# Shaping a minibinder against Immunity protein 50

Our target is Immunity protein 50, from Pseudomonadota: MYWTDLPCNELMRRVFSTPPEVGYIDLFDIEMKRDGPTITINFDIIDTLPDKPPEKWGKDFNRCRIGLYCAGVTGVSISGILTSMSAKIEFYLREGNNRVIINGNDFSIDFMCQHIHLTGPSVYLSK

Our starting design is a helical minibinder of 70 residues: SLEDYMDEFRTDDFDSYEEILNELYARLDWYKKMAKFFKGSSKEEKFLDLIEMAKVLIKEFEKKLAEENQ

The two are predicted to dock like this:
């Protein structure tokens, strides 16, 4: 499973010479809205950085932020206490019935959605 | 918000008009799916607006690509 298996992946393909594998993330936020319902998730990918960044991004970055926009959300399960941002993310992609699973040391997030697409990537320097 | 979502699209992150168009085609397809999914709700109008915006941008960049290839 690669991040480029998700829709809206053109910039991802542009900034990585090889498709980055889905794996570990640093979860930044999760937001659920009744309208949809929708879930948006923002996180940093771990263990890889863009190796072909646009020149305008510069070279002074150590984090890569991406996100997910999920619509038609059902079957939401959230358990534990979100005190750690490190997690493993997994996808089960089927048209109209996608599943997203995020497991951290002290939390778990699991839901279904009809539609999912990537947001980003972008880069920044964390100090 | 939808405005924050659109602010993430930057044409100067790409190397060519062709790359920009490929992203816009993917976004247009996505917005059409969202408009259908949200049919009858307040979000439908927002996605219809995004469809029209994407169509305008596609026409502009298709023209630029055609002029570049002359």
């Amino acid at each position: 499973m690669y991040w480029t298996d998700l829709p809206c992946n053109e910039l991802m393909r542009r900034v990585f010479s090889t498709p980055p594998e889905v794996g570990y993330i640093d979860l930044f936020d999760i937001e659920m809205k009744r309208d949809g319902p929708t879930i948006t998730i923002n996180f940093d990918i771990i263990d890889t950085l863009p190796d072909k960044p646009p020149e305008k991004w510069g070279k002074d970055f150590n984090r890569c932020r991406i996100g997910l926009y999920c619509a038609g959300v059902t079957g939401v399960s959230i358990s534990g206490i979100l005190t750690s941002m490190s997690a493993k993310i997994e996808f089960y992609l089927r048209e109209g019935n996608n599943r997203v699973i995020i497991n951290g040391n002290d939390f778990s997030i699991d839901f279904m959605c009809q539609h999912i697409h990537l947001t980003g990537p972008s880069v920044y320097l964390s100090k | 918000s939808l405005e924050d979502y659109m602010d993430e699209f930057r044409t100067d992150d790409f190397d060519s008009y062709e790359e920009i168009l490929n992203e816009l085609y993917a976004r247009l397809d996505w917005y059409k799916k969202m408009a259908k999914f949200f049919k009858g709700s307040s979000k439908e109008e927002k996605f219809l607006d995004l469809i029209e915006m994407a169509k305008v941008l596609i026409k502009e960049f298709e023209k630029k690509l055609a002029e570049e290839n002359q």

Let's look first at the site. On one side, an acidic binder loop meets the target's Glu10, Leu11, Arg14, Lys56 and Trp57. On the other, the binder's second helix lays Trp30, Met34, Phe37 and Phe38 across target strands bearing Tyr69, Ala71, His115 and His117, and the neighboring loop at Asp35 and Gly36.

All structures and outcomes here are computed predictions, unverified by experiment. In each round, we make one swap in the best design so far and compare the two.

## Round 1: Phe14→Tyr

We begin in the binder's loop, where Phe14 rests against the target's Glu10 and Leu11. Compared with the starting design, the binder carrying Phe14→Tyr shows a gain in predicted affinity.

Tyrosine keeps the same partners, while the binder's Trp30 picks up target Cys8 and its Tyr5 stops packing against target His117. Nothing here clearly explains the benefit of the added hydroxyl. We carry Tyr14 forward.

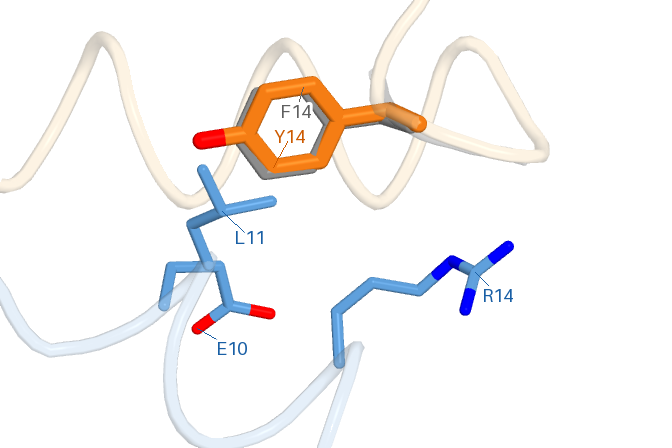
Phe14→Tyr, with the old side chain in gray, the new one in orange, and the target's Glu10, Leu11 and Arg14 in blue. Here and below, any dashes link polar atoms that lie close in one sampled model; the text follows the consensus of the predictions, so the two can differ.

## Round 2: Arg10→Glu

The binder's loop residue Arg10 sits near another positive charge, the target's Lys56. Against the best design so far, the Arg10→Glu variant roughly ties on modeled affinity.

The glutamate forms a salt bridge with that lysine, but the binder's Asp12 loses its own, so we may simply be trading bridges. Arg10 stays.

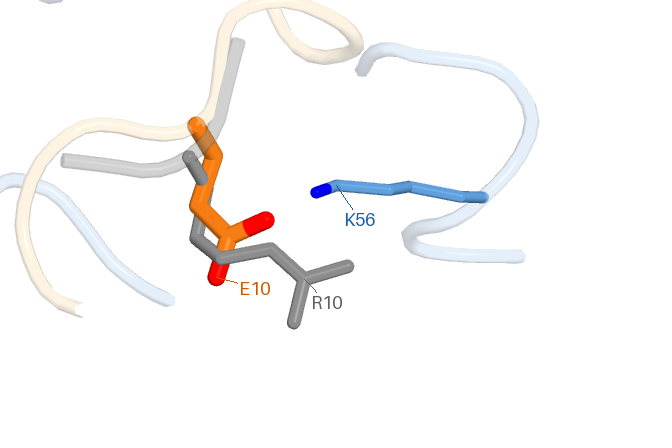
Arg10→Glu beside the target's Lys56.

## Round 3: Phe38→Leu

On the binder's second helix, Phe38 lies against the target's Asp35 and Gly36. Phe38→Leu is worth a look, because it is predicted to impair binding.

The variant has no reliable pose to inspect. Leucine is still hydrophobic, so the ring's size or flatness probably matters. We keep Phe38.

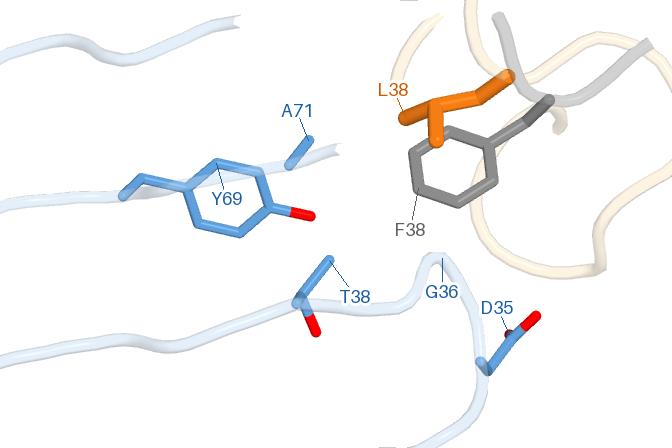
Phe38→Leu among the target's Asp35, Gly36, Thr38, Tyr69 and Ala71.

## Round 4: Tyr14→Trp

Back in the loop, the binder's Tyr14 touches the target's Glu10 and Leu11. With Tyr14→Trp, predicted binding suffers.

Where this binder sits is uncertain, but the larger double ring may be awkward to fit against the target's helix. Tyr14 stays.

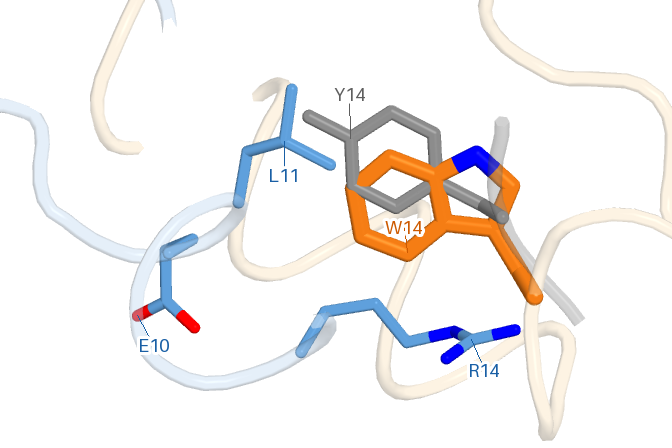
Tyr14→Trp beside the target's Glu10, Leu11 and Arg14.

## Round 5: Lys43→Tyr

Early in the binder's third helix, Lys43 leans on target Asp35 and hydrogen-bonds to its backbone. Modeling suggests that, upon Lys43→Tyr, the binder loses affinity.

No dependable arrangement emerges. A bulky aromatic side chain may suit neither this turn of helix nor the target loop it faces. We set the swap aside.

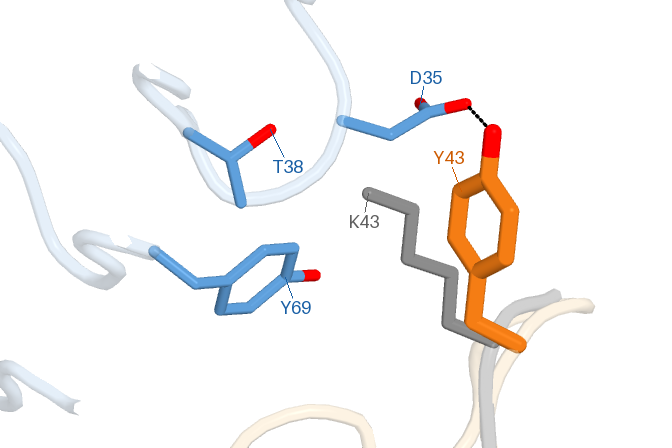
Lys43→Tyr near the target's Asp35, Thr38 and Tyr69.

## Round 6: Asp13→Gly

The binder's loop residue Asp13 touches target Trp57 and hydrogen-bonds to it. Compared with the best design so far, the binder carrying Asp13→Gly shows a loss of computed affinity.

We can't place the variant with confidence. Glycine removes the hydrogen-bonding side chain and also tends to loosen a loop, and that combination may be the cost. Asp13 stays.

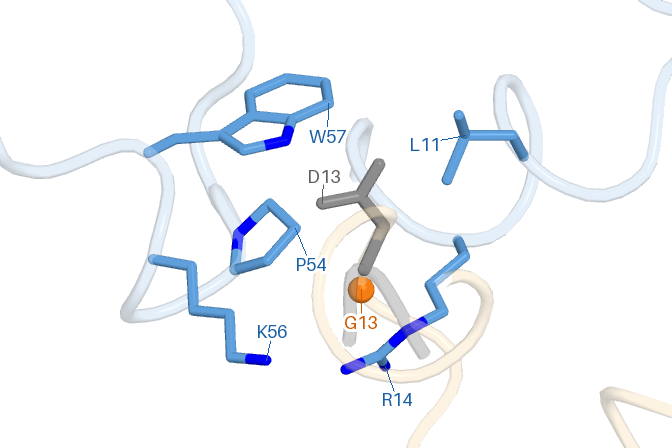
Asp13→Gly with the target's Leu11, Arg14, Pro54, Lys56 and Trp57.

## Round 7: Met34→Gln

Met34, on the binder's second helix, nestles against the target's Ala71 and His115. Against the best design so far, the Met34→Gln variant loses heavily on predicted affinity.

Its new contacts are unresolved. Glutamine is similar in size but polar, which suggests that this patch needs a nonpolar partner. We keep Met34.

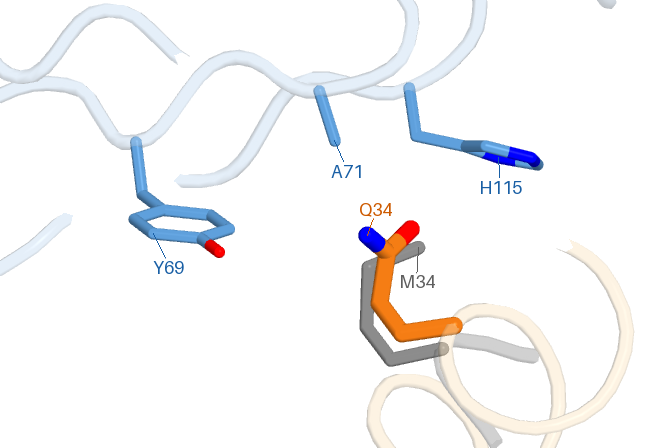
Met34→Gln facing the target's Tyr69, Ala71 and His115.

## Round 8: Phe38→Asn

We return to the binder's Phe38, which covers the target's Asp35 and Gly36. Phe38→Asn deserves attention, because it is expected to impair binding severely.

Again, no trustworthy pose appears. But notice the order: phenylalanine, then leucine, then asparagine. Losing the ring seems costly, and losing hydrophobic character too seems costlier. Phe38 stays.

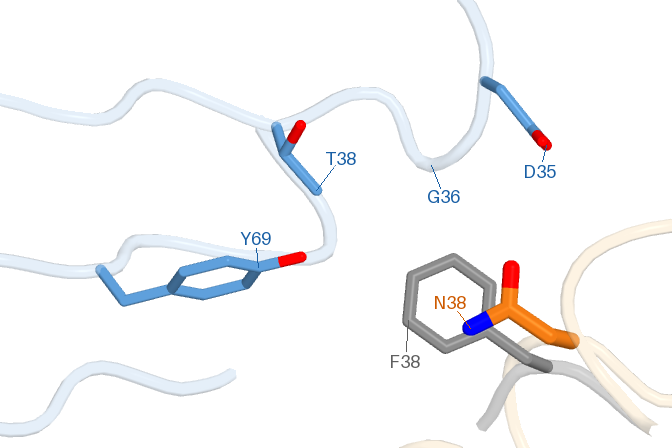
Phe38→Asn among the target's Asp35, Gly36, Thr38 and Tyr69.

## Round 9: Ser41→Pro

Ser41, in the loop between the binder's second and third helices, only grazes target Asp35. With Ser41→Pro, modeled binding suffers badly.

The variant's placement is uncertain, and so faint a contact hardly explains the loss. Proline restricts the backbone and lacks an amide hydrogen, so it may distort the turn. We keep Ser41.

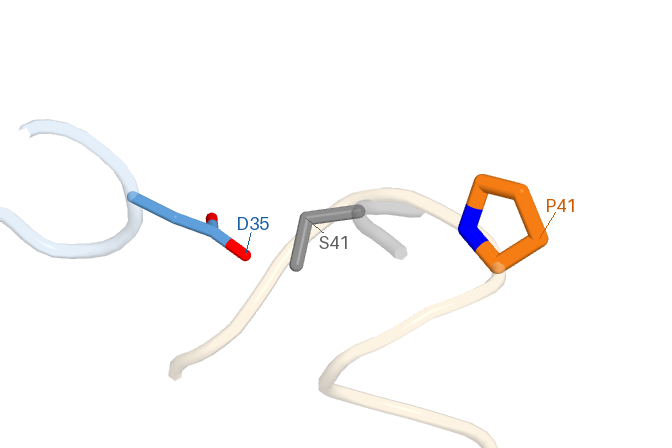
Ser41→Pro near the target's Asp35, with the variant laid onto the earlier design's pose.

## Round 10: Asp15→Asn

The binder's loop residue Asp15 lies against target Arg14 and forms a salt bridge with it. Modeling suggests that Asp15→Asn costs the binder affinity.

We have no firm picture of this complex. Still, asparagine keeps roughly the shape and drops the charge, which points to the salt bridge as the likely loss. Asp15 stays.

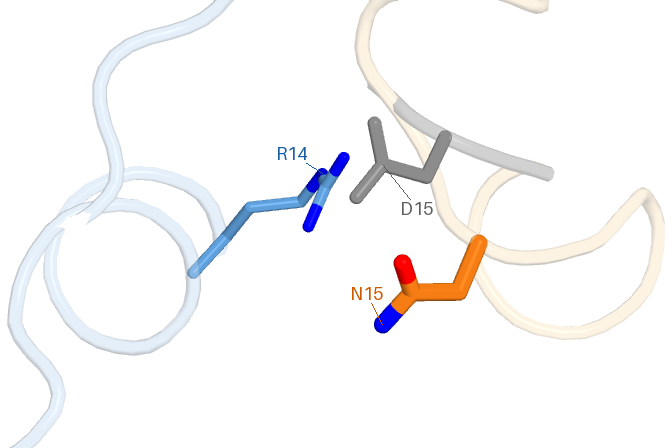
Asp15→Asn beside the target's Arg14.

## Round 11: Asp13→Pro

Here again is the binder's Asp13, hydrogen-bonded to target Trp57. Compared with the best design so far, the binder carrying Asp13→Pro shows essentially no change in predicted affinity.

Proline finds no lasting partner, and the binder shifts. Its Asp7 replaces Asp12 in bridging to target Lys56, its Glu8 replaces Tyr14 against target Leu11, and its Glu23 pairs with target Arg13. These contacts may provide compensation that the glycine variant lacks. With no net gain, we keep Asp13.

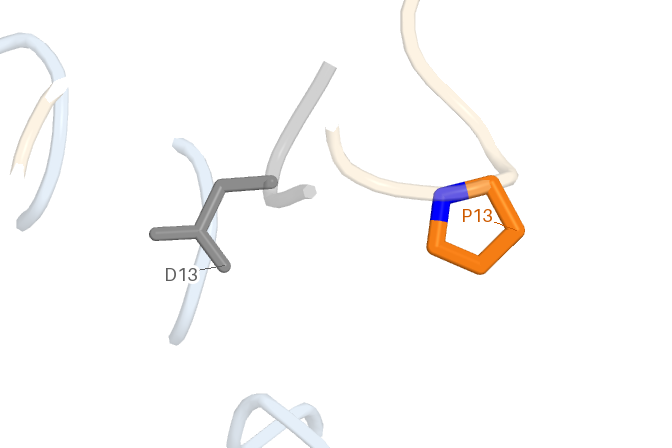
Asp13→Pro, with the old binder laid onto the new pose and no target residue close enough to draw.

## Round 12: Glu23→Asp

Glu23, on the binder's second helix, touches the target's Glu10. Against the best design so far, the Glu23→Asp variant wins on computed affinity.

The shorter acid still touches that glutamate, with their negative charges close, so the benefit probably lies elsewhere. The binder's Arg10 leaves target Lys56 and hydrogen-bonds to the backbone of target Pro121. The binder's Arg27 and Trp30 reach target Cys8 and Pro7, respectively, although some other packing is lost. We carry Asp23 forward.

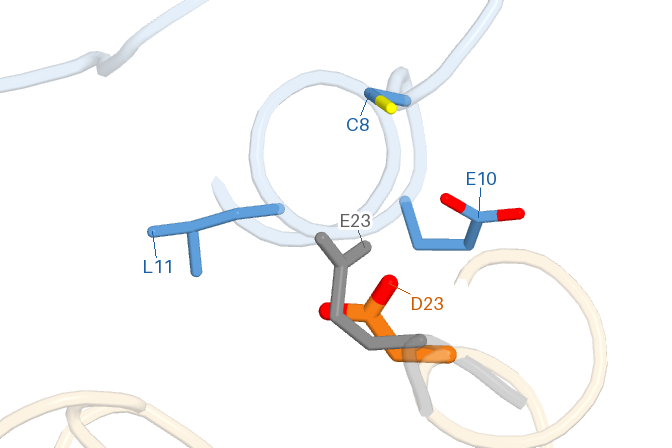
Glu23→Asp near the target's Cys8, Glu10 and Leu11.

## Round 13: Phe37→Tyr

Further along that helix, the binder's Phe37 sits among the target's Ala71, Gly72, Gln114 and His115. Phe37→Tyr is worth a look, because it weakens predicted binding.

Tyrosine hydrogen-bonds to the target's Gln114 and Gly72 backbone, but loses Ala71, and binder Phe38 loses target Thr38. The new bonds may not repay the lost packing and the cost of taking a hydroxyl out of water. Phe37 stays.

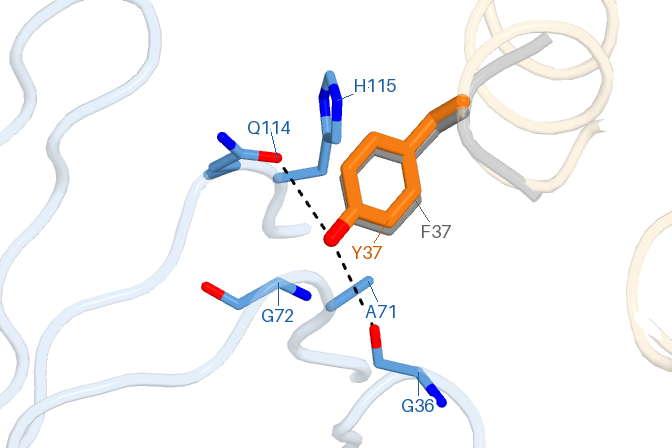
Phe37→Tyr among the target's Gly36, Ala71, Gly72, Gln114 and His115.

## Round 14: Tyr14→Phe

The binder's Tyr14 now rests only on target Leu11. With Tyr14→Phe, modeled binding improves.

Phenylalanine reaches the target's Glu10, Leu11 and Arg14. The binder's Arg10 also meets that leucine, and its Asp13 takes over from Asp12 in bridging to target Lys56. This reverses round 1, and the only other sequence difference is binder Asp23, so the preferred ring appears to depend on its surroundings. We carry Phe14 forward.

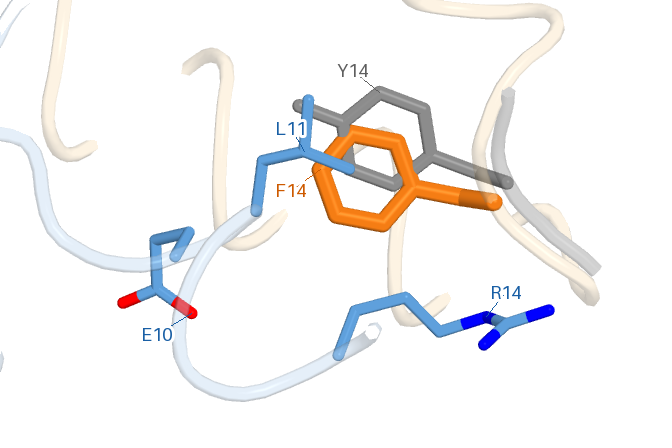
Tyr14→Phe beside the target's Glu10, Leu11 and Arg14.

## Round 15: Arg10→Glu

The binder's Arg10 now touches target Leu11 and hydrogen-bonds to the backbone of target Pro121. Modeling suggests that, upon Arg10→Glu, the binder loses affinity.

Glutamate merely brushes the leucine and cannot donate that hydrogen bond. The same swap is neutral in round 2, presumably because arginine has less to lose there. We keep Arg10.

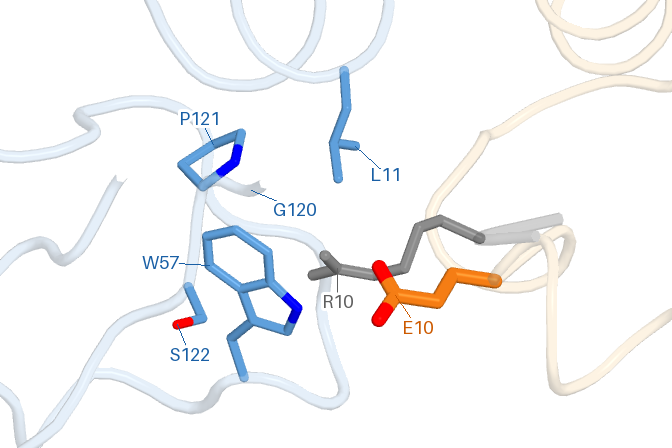
Arg10→Glu with the target's Leu11, Trp57, Gly120, Pro121 and Ser122.

## Round 16: Lys43→Pro

The binder's Lys43 still leans on target Asp35, now without its hydrogen bond. Compared with the best design so far, the binder carrying Lys43→Pro shows a large gain in predicted affinity.

Proline keeps that contact, although binder Ser41 loses a hydrogen bond to the same aspartate. The binder's Phe47 reaches target His117, and its Arg27 regains target Cys8. Proline often suits a helix's first turn, and may steady this one without tyrosine's bulk. We carry Pro43 forward.

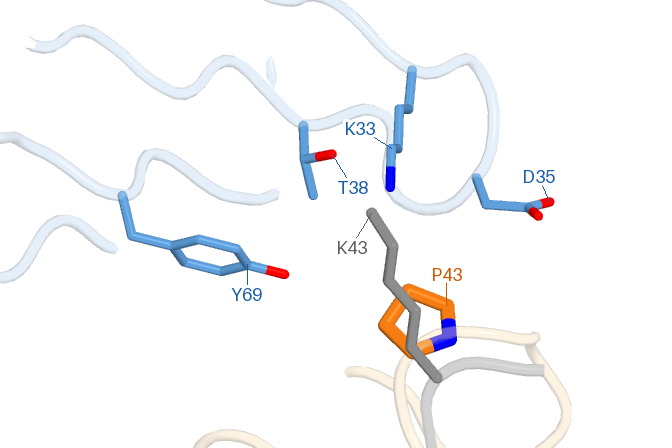
Lys43→Pro near the target's Lys33, Asp35, Thr38 and Tyr69.

## Round 17: Phe14→Trp

The binder's Phe14 lies against the target's Glu10, Leu11 and Arg14. Against the best design so far, the Phe14→Trp variant loses by a wide margin on modeled affinity.

Tryptophan keeps those partners, but binder Asp13 loses target Pro54 and Lys56. Binder Asp15 gains contacts, yet comes close to the like charge of target Glu55. The larger ring seems to disturb the loop, which would also fit round 4. Phe14 stays.

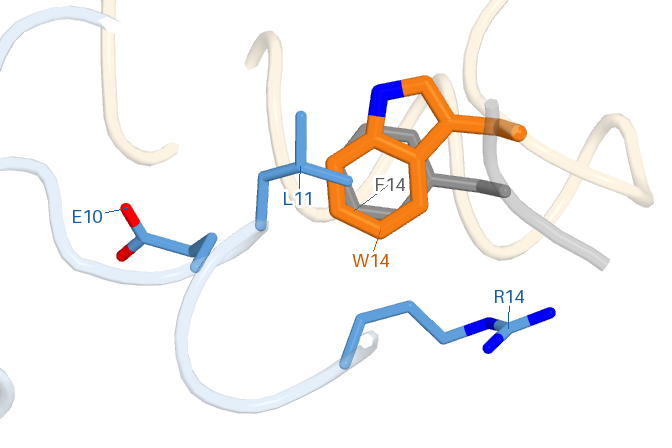
Phe14→Trp beside the target's Glu10, Leu11 and Arg14.

## Glu23→Asp and Lys43→Pro together

Our best design overall comes from round 16: SLEDYMDEFRTDDFDSYEEILNDLYARLDWYKKMAKFFKGSSPEEKFLDLIEMAKVLIKEFEKKLAEENQ

With position 14 back at phenylalanine, it differs from the start only by Glu23→Asp and Lys43→Pro. It is predicted to bind far better, and its interface is modeled with confidence.

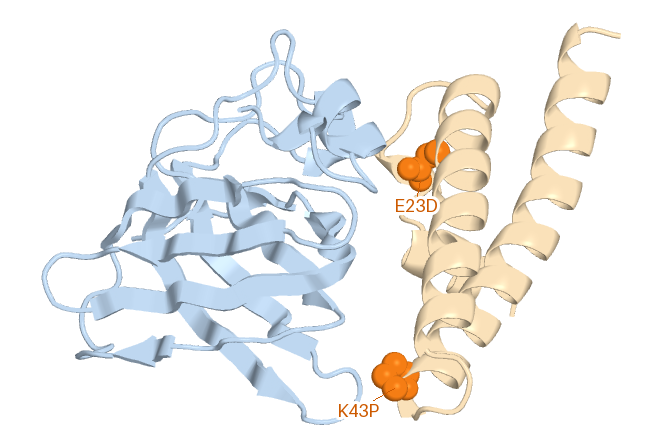
The whole final complex, with the target in pale blue, the binder in pale orange, and the binder's Asp23 and Pro43 side chains as orange spheres.

So what does this target want? Over its strands and adjoining loops, the predictions favor a broad hydrophobic face, supplied by the binder's Trp30, Met34, Phe37, Phe38 and Phe47. Trp30 and Phe47 go untested, but the swaps support a nonpolar side chain at 34 and phenylalanine at 37 and 38.

In the binder's loop, they favor arginine at 10 to reach the backbone of target Pro121, aspartate at 13 for target Lys56 and Trp57, and a negative charge at 15 for target Arg14. Binder position 14 does best with a single aromatic ring, phenylalanine once the shorter acid is at 23. Facing target Asp35, they favor proline at binder position 43.

Finally, the predictions argue against giving the binder tryptophan at 14, glycine at 13, proline at 41, tyrosine at 43, or added polar groups at 34, 37 and 38, even where those offer new hydrogen bonds.